# Side-chain replacements in a minibinder for a Sphingopyxis host cell attachment protein

The target is a host cell attachment protein from Sphingopyxis sp. Root1497, possibly a single domain of it.

Target sequence: MQLPHGAHVAVADGERFVLFRNDGDAAIINLVDAVSPEVETSNRSGASPEVRDLDERGHAAGVAALLNKRVLDNDIEKLLIVADPHTLGVMRGHYHGELEKRLIGEIAKTLTNADTAQIEQAISAA

The starting design is a helical minibinder of 94 residues: HLTREERRAAARLFFIILYVAMEGIQDEKEVRLLAEYIRRLSERAQRELLRLLAEFVPEEVVENLIRALQSGDEEEIRRALEEVRRRIRERYGQ

Modelled complex:
């Protein structure tokens, strides 16, 4: 897909969240770190399904809340979200209407362990 | 300075609190799990949790929530979470 200059890219899964900004253009995507809390949670071996579900849903909802805040503060004008299908499904339930207006797309892939070049390639191919 | 483990623990509880506040309490287990999580946090991690939540609601509301969670009183916790929800809706509501 084409990613405008200055568009933000949120990359999340059930444990992690990173925010980027495209400092390049639609022809040459160049993702740089945007200011965001670096957050990690993890599903622990032996945790009950109920605890893991609360952790994953809490993380996804919290990421959506942070993005809503950034949009409402006018820090994000155009947003692409990259997350696994489960995380994305939970996030969608928490989008503010202004976030929905600024959402340029969603990519249902787990890319939180990918390097920046791999994320850029996945966006280009989408 | 926070350790990575402390930062992760604070962030975990921060996200769960936001989720529960926005959705409303769906299950009594949620209240008990929140109280359990807060008791496991170091003092430094609790200050980080306060810093994270204070971006969304006034600091005194967060302090009251932390005290309620530490008390383990379910009714006090419910009231504190509802106040967090109300303040988020006032500021960021749809």
């Amino acid at each position: 897909m084409q990613l405008p200059h200055g568009a933000h890219v949120a990359v999340a899964d059930g444990e992690r969240f990173v925010l980027f900004r495209n400092d390049g253009d639609a022809a040459i995507i160049n993702l740089v770190d945007a200011v965001s809390p670096e957050v990690e949670t993890s599903n622990r071996s032996g945790a009950s399904p109920e605890v893991r579900d609360l952790d994953e849903r809490g993380h996804a909802a919290g990421v959506a809340a942070l993005l809503n805040k950034r949009v409402l503060d006018n820090d994000i004008e155009k947003l692409l979200i990259v997350a696994d299908p489960h995380t994305l499904g939970v996030m969608r339930g928490h989008y503010h209407g202004e976030l929905e207006k600024r959402l340029i797309g969603e990519i249902a892939k787990t890319l939180t362990n990918a390097d920046t070049a791999q994320i850029e390639q996945a966006i280009s191919a989408a | 300075h926070l350790t990575r483990e402390e930062r992760r623990a604070a962030a975990r509880l921060f996200f769960i609190i936001l989720y529960v506040a926005m959705e409303g309490i769906q299950d009594e287990k949620e209240v008990r799990l929140l109280a359990e999580y807060i008791r496991r946090l170091s003092e430094r991690a609790q200050r980080e949790l306060l810093r994270l939540l204070a971006e969304f609601v006034p600091e005194e509301v967060v302090e009251n929530l932390i005290r309620a969670l530490q008390s383990g009183d379910e009714e006090e916790i419910r009231r504190a979470l509802e106040e967090v929800r109300r303040r988020i809706r006032e500021r960021y509501g749809q």

The site on the target has three parts: a polar loop from Glu38 to Arg44, a helical surface from Val51 to Leu72, and a patch around Val90, His94 and His96. All structures and outcomes here come from computation, with nothing measured by experiment. Each mutant alters the binder of the best design so far and is compared with that design.

## Lys29 to Asn, Gln94 to Asp

The first mutant has asparagine in place of Lys29 and aspartate in place of Gln94. Lys29, on helix 2, forms a salt bridge with the target's Glu50. The terminal Gln94 lies against the target's His96 and hydrogen-bonds to the Tyr95 backbone.

Predicted affinity is essentially unchanged, and the starting design stays. Asn29 has no lasting partner, while Asp94 hydrogen-bonds to His96. The Glu50 salt bridge appears dispensable.

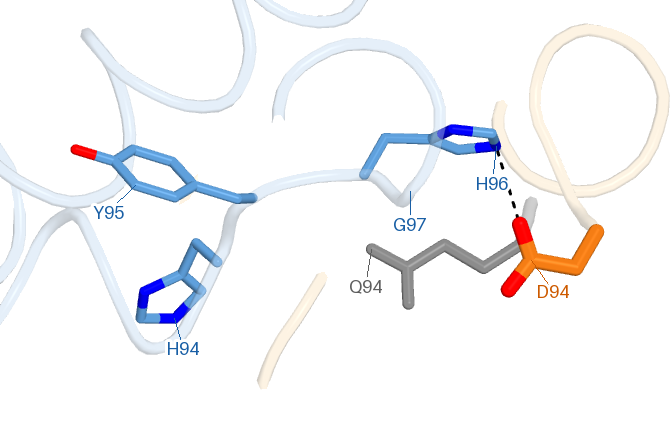
Aspartate in place of Gln94 near the target's Tyr95 and His96, with the old side chain gray, the new one orange and target residues blue. Throughout, dashed lines are the polar contacts of just the one model drawn; the discussion ignores those that don't recur across predictions.

## Ala11 to Gln, Tyr37 to Arg

Here glutamine stands in place of Ala11, which touches the target's Val39 from helix 1, and arginine in place of Tyr37, which hydrogen-bonds to the target's Asp55 from helix 2.

The mutant outperforms the start in silico by a wide margin, and both replacements carry forward. Gln11 keeps the Val39 contact and hydrogen-bonds to the target's Glu38 backbone, while Arg37 forms a salt bridge with Asp55. The binder's Arg12 also gains a backbone partner in the target loop. Better polar pairing is a plausible cause, though neither replacement can be credited alone.

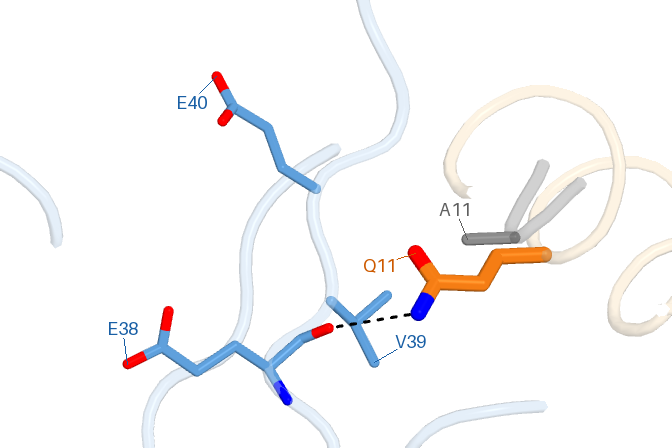
Glutamine in place of Ala11, with the target's Glu38, Val39 and Glu40.

## Tyr19 to Gln

Glutamine is tried in place of Tyr19, whose ring extends from helix 1 over the target's Leu54, Arg57, Gly58 and Ala61.

Predicted affinity decreases sharply, so tyrosine stays. Gln19 retains the other neighbors but loses Leu54. Glycine and alanine leave room on a helix surface, and a broad ring probably fills it better than a slender amide.

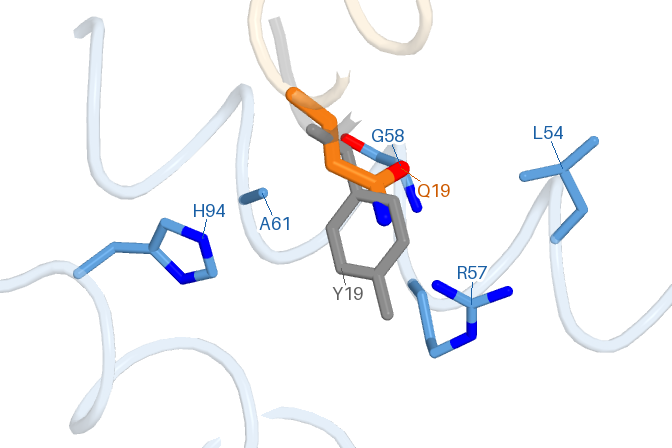
Glutamine in place of Tyr19, with the target's Leu54, Arg57, Gly58 and Ala61.

## Glu30 to Ile

This mutant carries isoleucine in place of Glu30, a helix 2 residue that only grazes the target's Leu54.

The replacement is computed to be favorable and is kept. Ile30 settles against Leu54, and the likely benefit is that a hydrophobic side chain now covers a leucine that a carboxylate suits poorly.

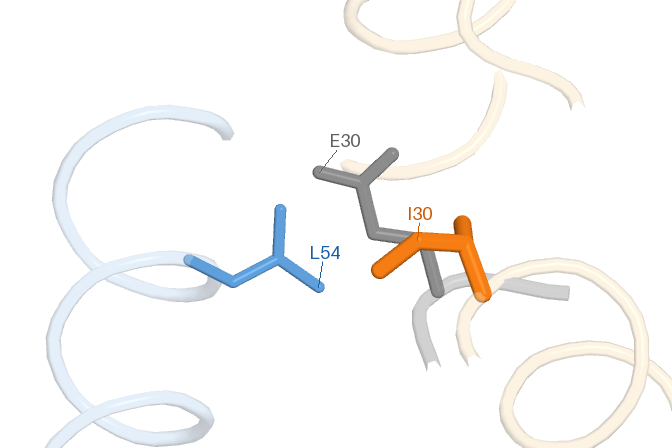
Isoleucine in place of Glu30, beside the target's Leu54.

## Phe15 to Tyr, Glu23 to Tyr

Helix 1 receives tyrosine in place of both Phe15 and Glu23. Phe15 lies among the target's Val39, Thr41, Gly58, His59, Gly62 and Leu66, and Glu23 hydrogen-bonds to the target's His94.

The pair is predicted to be very harmful and is discarded. Tyr15 keeps much the same surroundings and Tyr23 still bonds to His94, so the contacts do not explain the loss. Crowding by an added hydroxyl at position 15 is one possibility.

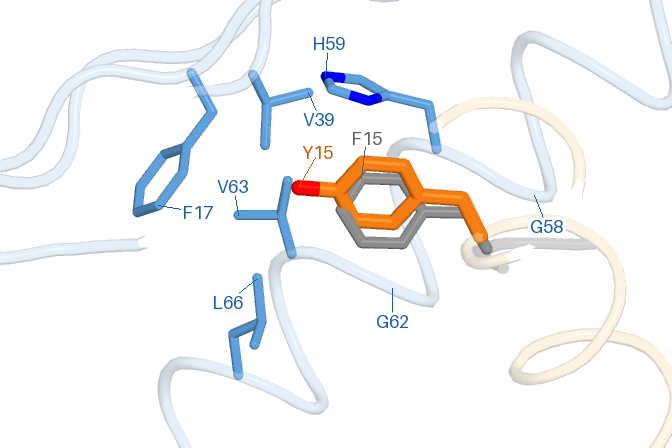
Tyrosine in place of Phe15, with the target's Val39, His59, Gly62, Val63 and Leu66.

## Ile16 to Leu, Phe56 to Tyr

Next come leucine in place of Ile16 and tyrosine in place of Phe56. From helix 1, Ile16 touches the target's Leu54 and Asp55. From helix 3, Phe56 rests on the target's Ala65, Leu66 and Lys69.

This mutant is superior by the score and becomes the best design so far. Leu16 touches only Leu54, and Tyr56 keeps the old ring's neighbors. The contacts reveal little about the gain, although leucine generally suits a helix better than isoleucine does.

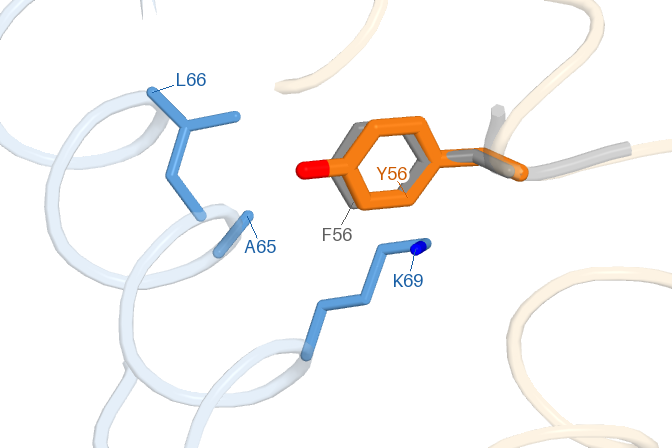
Tyrosine in place of Phe56, with the target's Ala65, Leu66 and Lys69.

## Arg37 to Met, Tyr56 to Phe

Methionine goes in place of Arg37, the salt-bridge partner of the target's Asp55, and phenylalanine in place of Tyr56, which covers the target's Ala65, Leu66 and Lys69.

The mutant underperforms badly in silico, and neither replacement is kept. Phe56 packs as before, but Met37 finds no steady contact. The binder's Arg12 pairs with Asp55 and gives up its hydrogen bonds to the target's Thr41 and Ser42 backbone. A polar partner for Asp55 at position 37 may leave Arg12 free to hold the loop, though the missing hydroxyl at 56 could also matter.

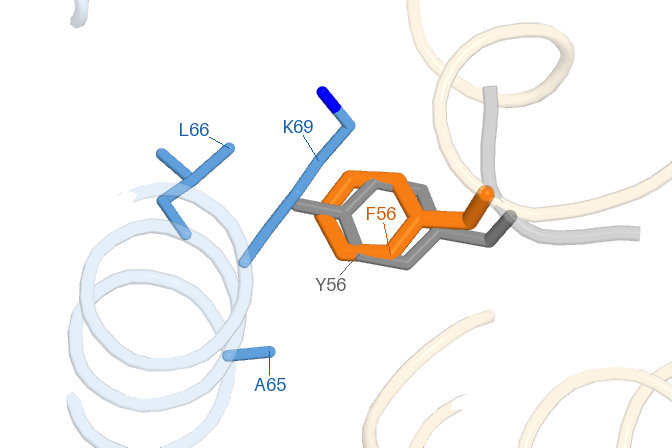
Phenylalanine in place of Tyr56, with the target's Ala65, Leu66 and Lys69.

## Gln11 to Arg, Tyr19 to His

This mutant has arginine in place of Gln11 and histidine in place of Tyr19. Gln11 hydrogen-bonds to the backbone of the target's Glu38 and Glu40, while Tyr19 spans the target's surface from Leu54 to His94.

The combination is computed to be strongly unfavorable and is dropped. Arg11 merely brushes the loop, and the smaller ring of His19 reaches neither Leu54 nor His94. Either loss could be responsible, and the second echoes glutamine at position 19.

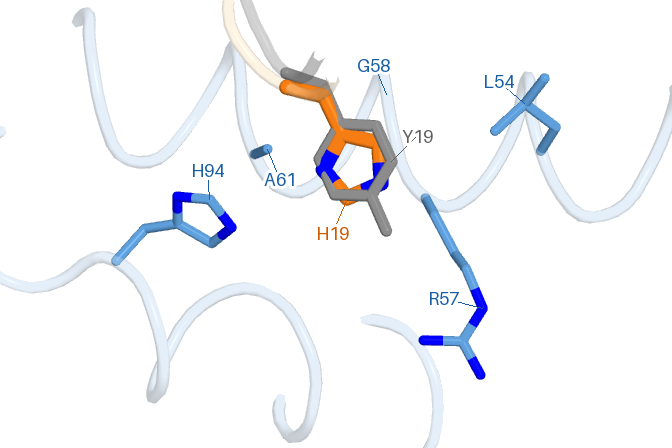
Histidine in place of Tyr19, with the target's Leu54, Arg57, Gly58, Ala61 and His94.

## Phe15 to Gly, Tyr92 to Phe

Glycine is put in place of Phe15, removing a ring that touches the target's Val39, Thr41, His59, Gly62 and Leu66. Helix 5 takes phenylalanine in place of Tyr92, which lies on the target's Leu72 and bonds to His96 through the backbone.

Predicted affinity increases, and both replacements are adopted. Gly15 makes only faint contact, and Phe92 preserves the tyrosine's interactions. Meanwhile the binder's Phe14 gains the target's Gly62 and Leu66, and Tyr19 reaches the target's Val90. Removing bulk may let helix 1 seat better, but the effect of Phe92 cannot be separated out.

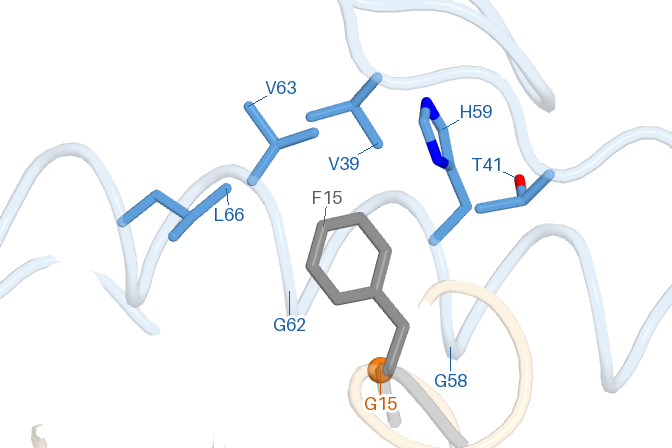
Glycine in place of Phe15, with the target's Val39, Gly58, His59, Gly62 and Leu66.

## Glu23 to Leu, Phe92 to Asp

Now leucine appears in place of Glu23, which hydrogen-bonds to the target's His94, and aspartate in place of Phe92, which covers the target's Leu72.

The mutant is inferior by the score and is set aside. Leu23 loses His94, and Asp92 stays with the target's His96 but leaves Leu72. A lost hydrogen bond and an uncovered leucine may both contribute.

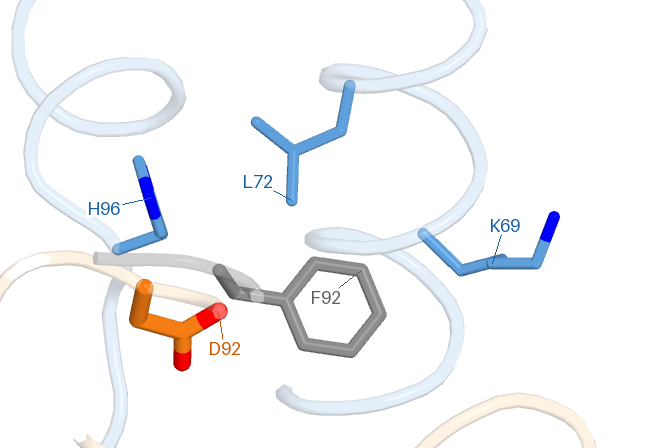
Aspartate in place of Phe92, with the target's Lys69, Leu72 and His96.

## Arg37 to Tyr, Glu90 to Arg

Tyrosine returns in place of Arg37, the partner of the target's Asp55, together with arginine in place of Glu90, a helix 5 residue with no regular target contact.

The pair is predicted to be harmless but no better, so it is not retained. Tyr37 hydrogen-bonds to the target's Asn43 and Asp55, and Arg90 remains unengaged. Position 37 therefore seems to need a hydrogen-bond donor more than a positive charge.

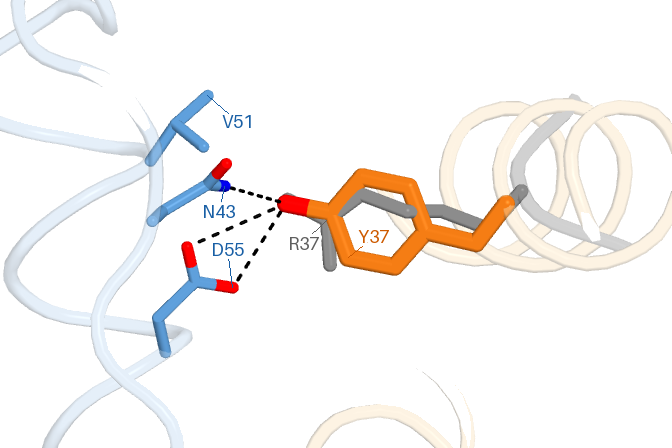
Tyrosine in place of Arg37, with the target's Asn43, Val51 and Asp55.

## Tyr19 to Arg, Leu33 to Ala

This mutant places arginine in place of Tyr19, which touches the target's Leu54, Arg57, Gly58, Ala61 and Val90. It also has alanine in place of Leu33, a helix 2 residue lightly touching the target's Val51 and Leu54.

It underperforms severely in silico and is rejected. The binder has no reliably predicted position, so new contacts cannot be read. Losing the ring and bringing positive charge near Arg57 are plausible causes, and Ala33 might also loosen the binder's own packing.

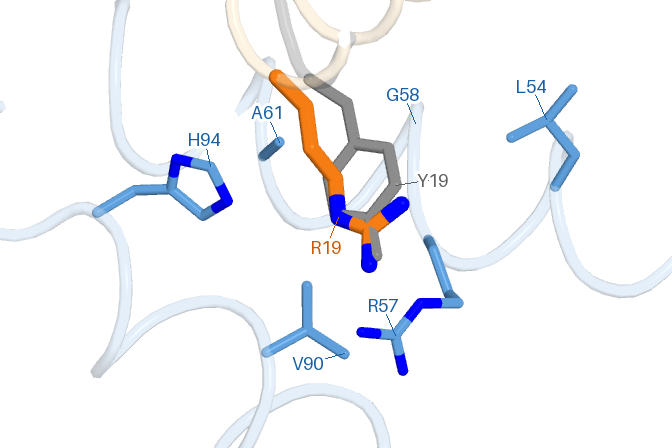
Arginine in place of Tyr19, with the target's Leu54, Arg57, Ala61 and Val90.

## Gln11 to Met, Leu18 to Phe

Helix 1 takes methionine in place of Gln11 and phenylalanine in place of Leu18. Gln11 touches the target's Val39 and bonds to the Glu40 backbone, while Leu18 hardly reaches the target's Ala65.

Predicted affinity holds steady, and the best design so far stands. Met11 keeps Val39 without the hydrogen bond, and Phe18 rests on Ala65. Either both changes matter little, or added packing offsets the lost bond.

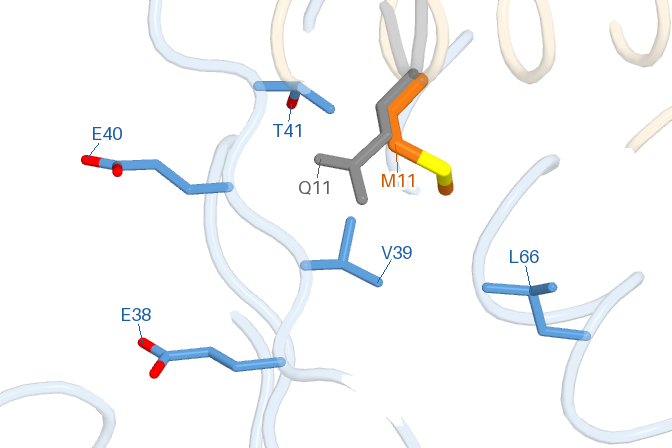
Methionine in place of Gln11, with the target's Glu38, Val39 and Glu40.

## Tyr19 to Ala

Alanine in place of Tyr19 removes the ring lying between the target's Leu54 and Val90.

The replacement is computed to be highly unfavorable and is not kept. Ala19 only skims the surface, and the binder's Gln11 loses its hold on the target loop. A new salt bridge from the binder's Glu23 to the target's Arg57 does not make up for this. The tyrosine probably anchors helix 1 as a whole.

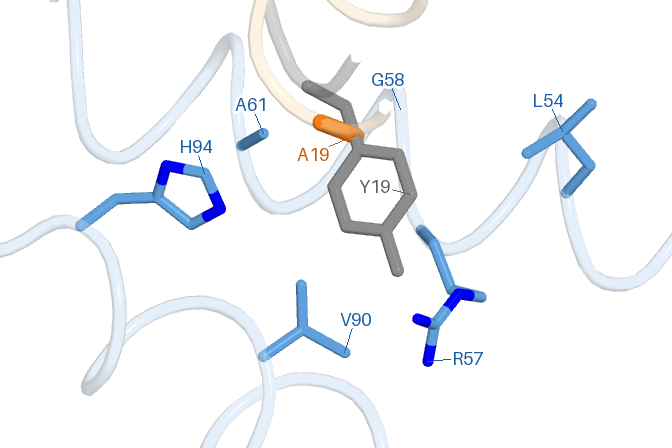
Alanine in place of Tyr19, with the target's Leu54, Arg57, Gly58, Ala61 and Val90.

## Leu16 to Arg, Phe92 to Thr

Here arginine goes in place of Leu16, which contacts the target's Leu54, and threonine in place of Phe92, which contacts the target's Leu72 and His96.

The mutant is far inferior by the score and is discarded. Arg16 trades Leu54 for a salt bridge with the target's Asp55, Thr92 disengages, and the binder's Gln11 and Arg12 lose hydrogen bonds to the target loop. Another charge at Asp55 apparently cannot repay these losses.

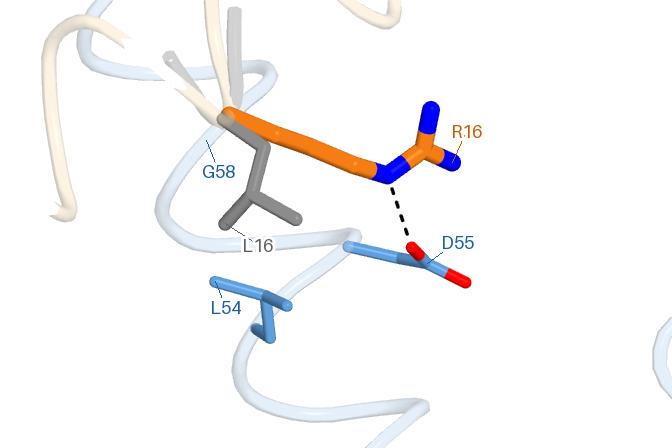
Arginine in place of Leu16, with the target's Leu54, Asp55 and Gly58.

## Phe14 to Val, Gln94 to His

This mutant has valine in place of Phe14, which lies on the target's Gly62 and Leu66, and histidine in place of Gln94, which touches the target's His96.

The result is computed to be neutral, and neither replacement carries forward. Both new residues lack steady contacts, while the binder's Gln11 gains the target's Glu38 backbone and Phe92 gains the target's Lys69. The lost contacts seem minor or readily compensated.

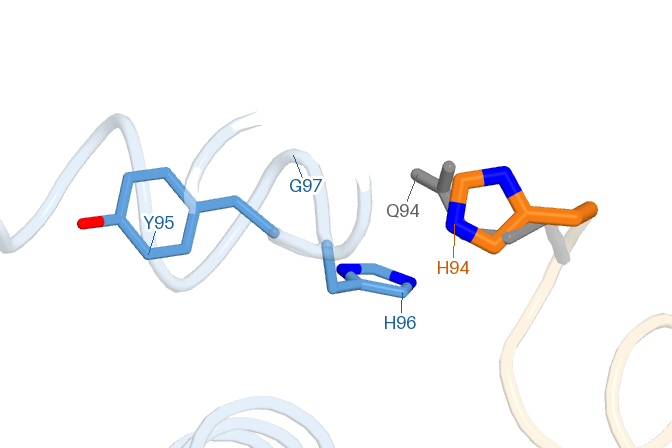
Histidine in place of Gln94, near the target's Tyr95, His96 and Gly97.

## Glu76 to Ala

Alanine is tried in place of Glu76, a helix 5 residue that does not engage the target.

Predicted affinity is about the same, and glutamate stays. Ala76 makes no contact either, which fits a position outside the interface.

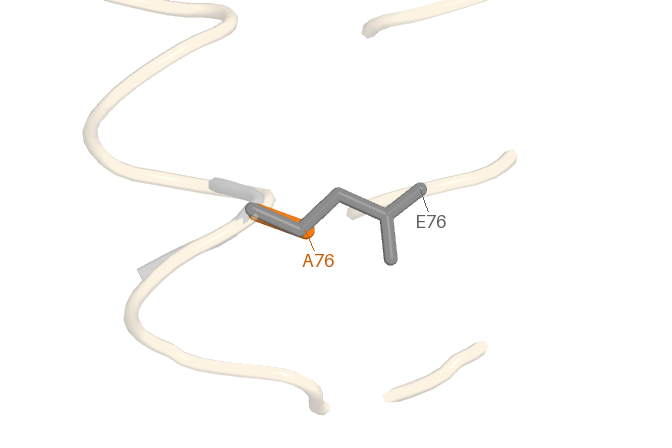
Alanine in place of Glu76, with no target residue near enough to be drawn.

## The resulting design

The overall best is the mutant that introduced Gly15 and Phe92, and it also carries Gln11, Leu16, Ile30, Arg37 and Tyr56. It far outperforms the start in silico, and its interface is predicted with confidence.

Final sequence: HLTREERRAAQRLFGLILYVAMEGIQDEKIVRLLAERIRRLSERAQRELLRLLAEYVPEEVVENLIRALQSGDEEEIRRALEEVRRRIRERFGQ

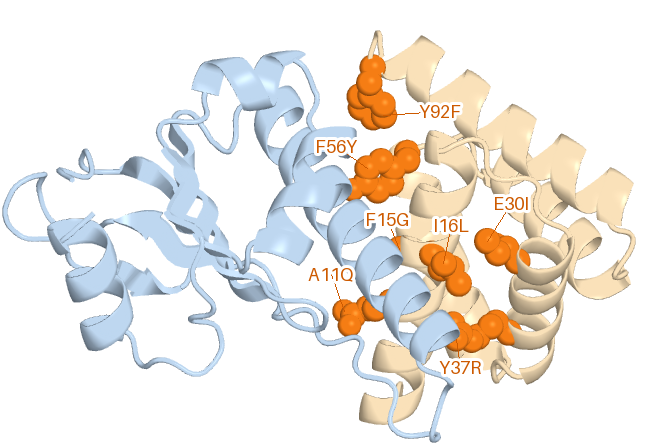
The final complex, with the target pale blue, the binder pale orange and side chains that differ from the start as orange spheres.

## What this target wants from a binder

The predictions favor tyrosine at binder position 19 most clearly, spread over the target's Gly58 and Ala61 and reaching Leu54 and Val90. They also favor hydrophobic cover for the target's Leu54, supplied by the binder's Leu16 and Ile30, with Ile30 shown to help on its own.

The remaining preferences rest on paired replacements and are less certain. The predictions favor a donor such as arginine or tyrosine at binder position 37, facing the target's Asp55, and glutamate at 23, facing the target's His94. Aromatic rings suit position 56, against the target's Ala65 and Lys69, and position 92, against the target's Leu72. The binder's Gln11 and Arg12 hold the backbone of the target loop, though methionine is tolerated at 11, and position 15 can do without a side chain.

The replacements to avoid, by these predictions, are smaller or charged residues at binder position 19. Also suspect are tyrosine at 15, arginine at 11 or 16, a nonpolar residue at 23 or 37, and a small polar one at 92. Changes at binder positions 29, 76, 90 and 94 appear to offer little.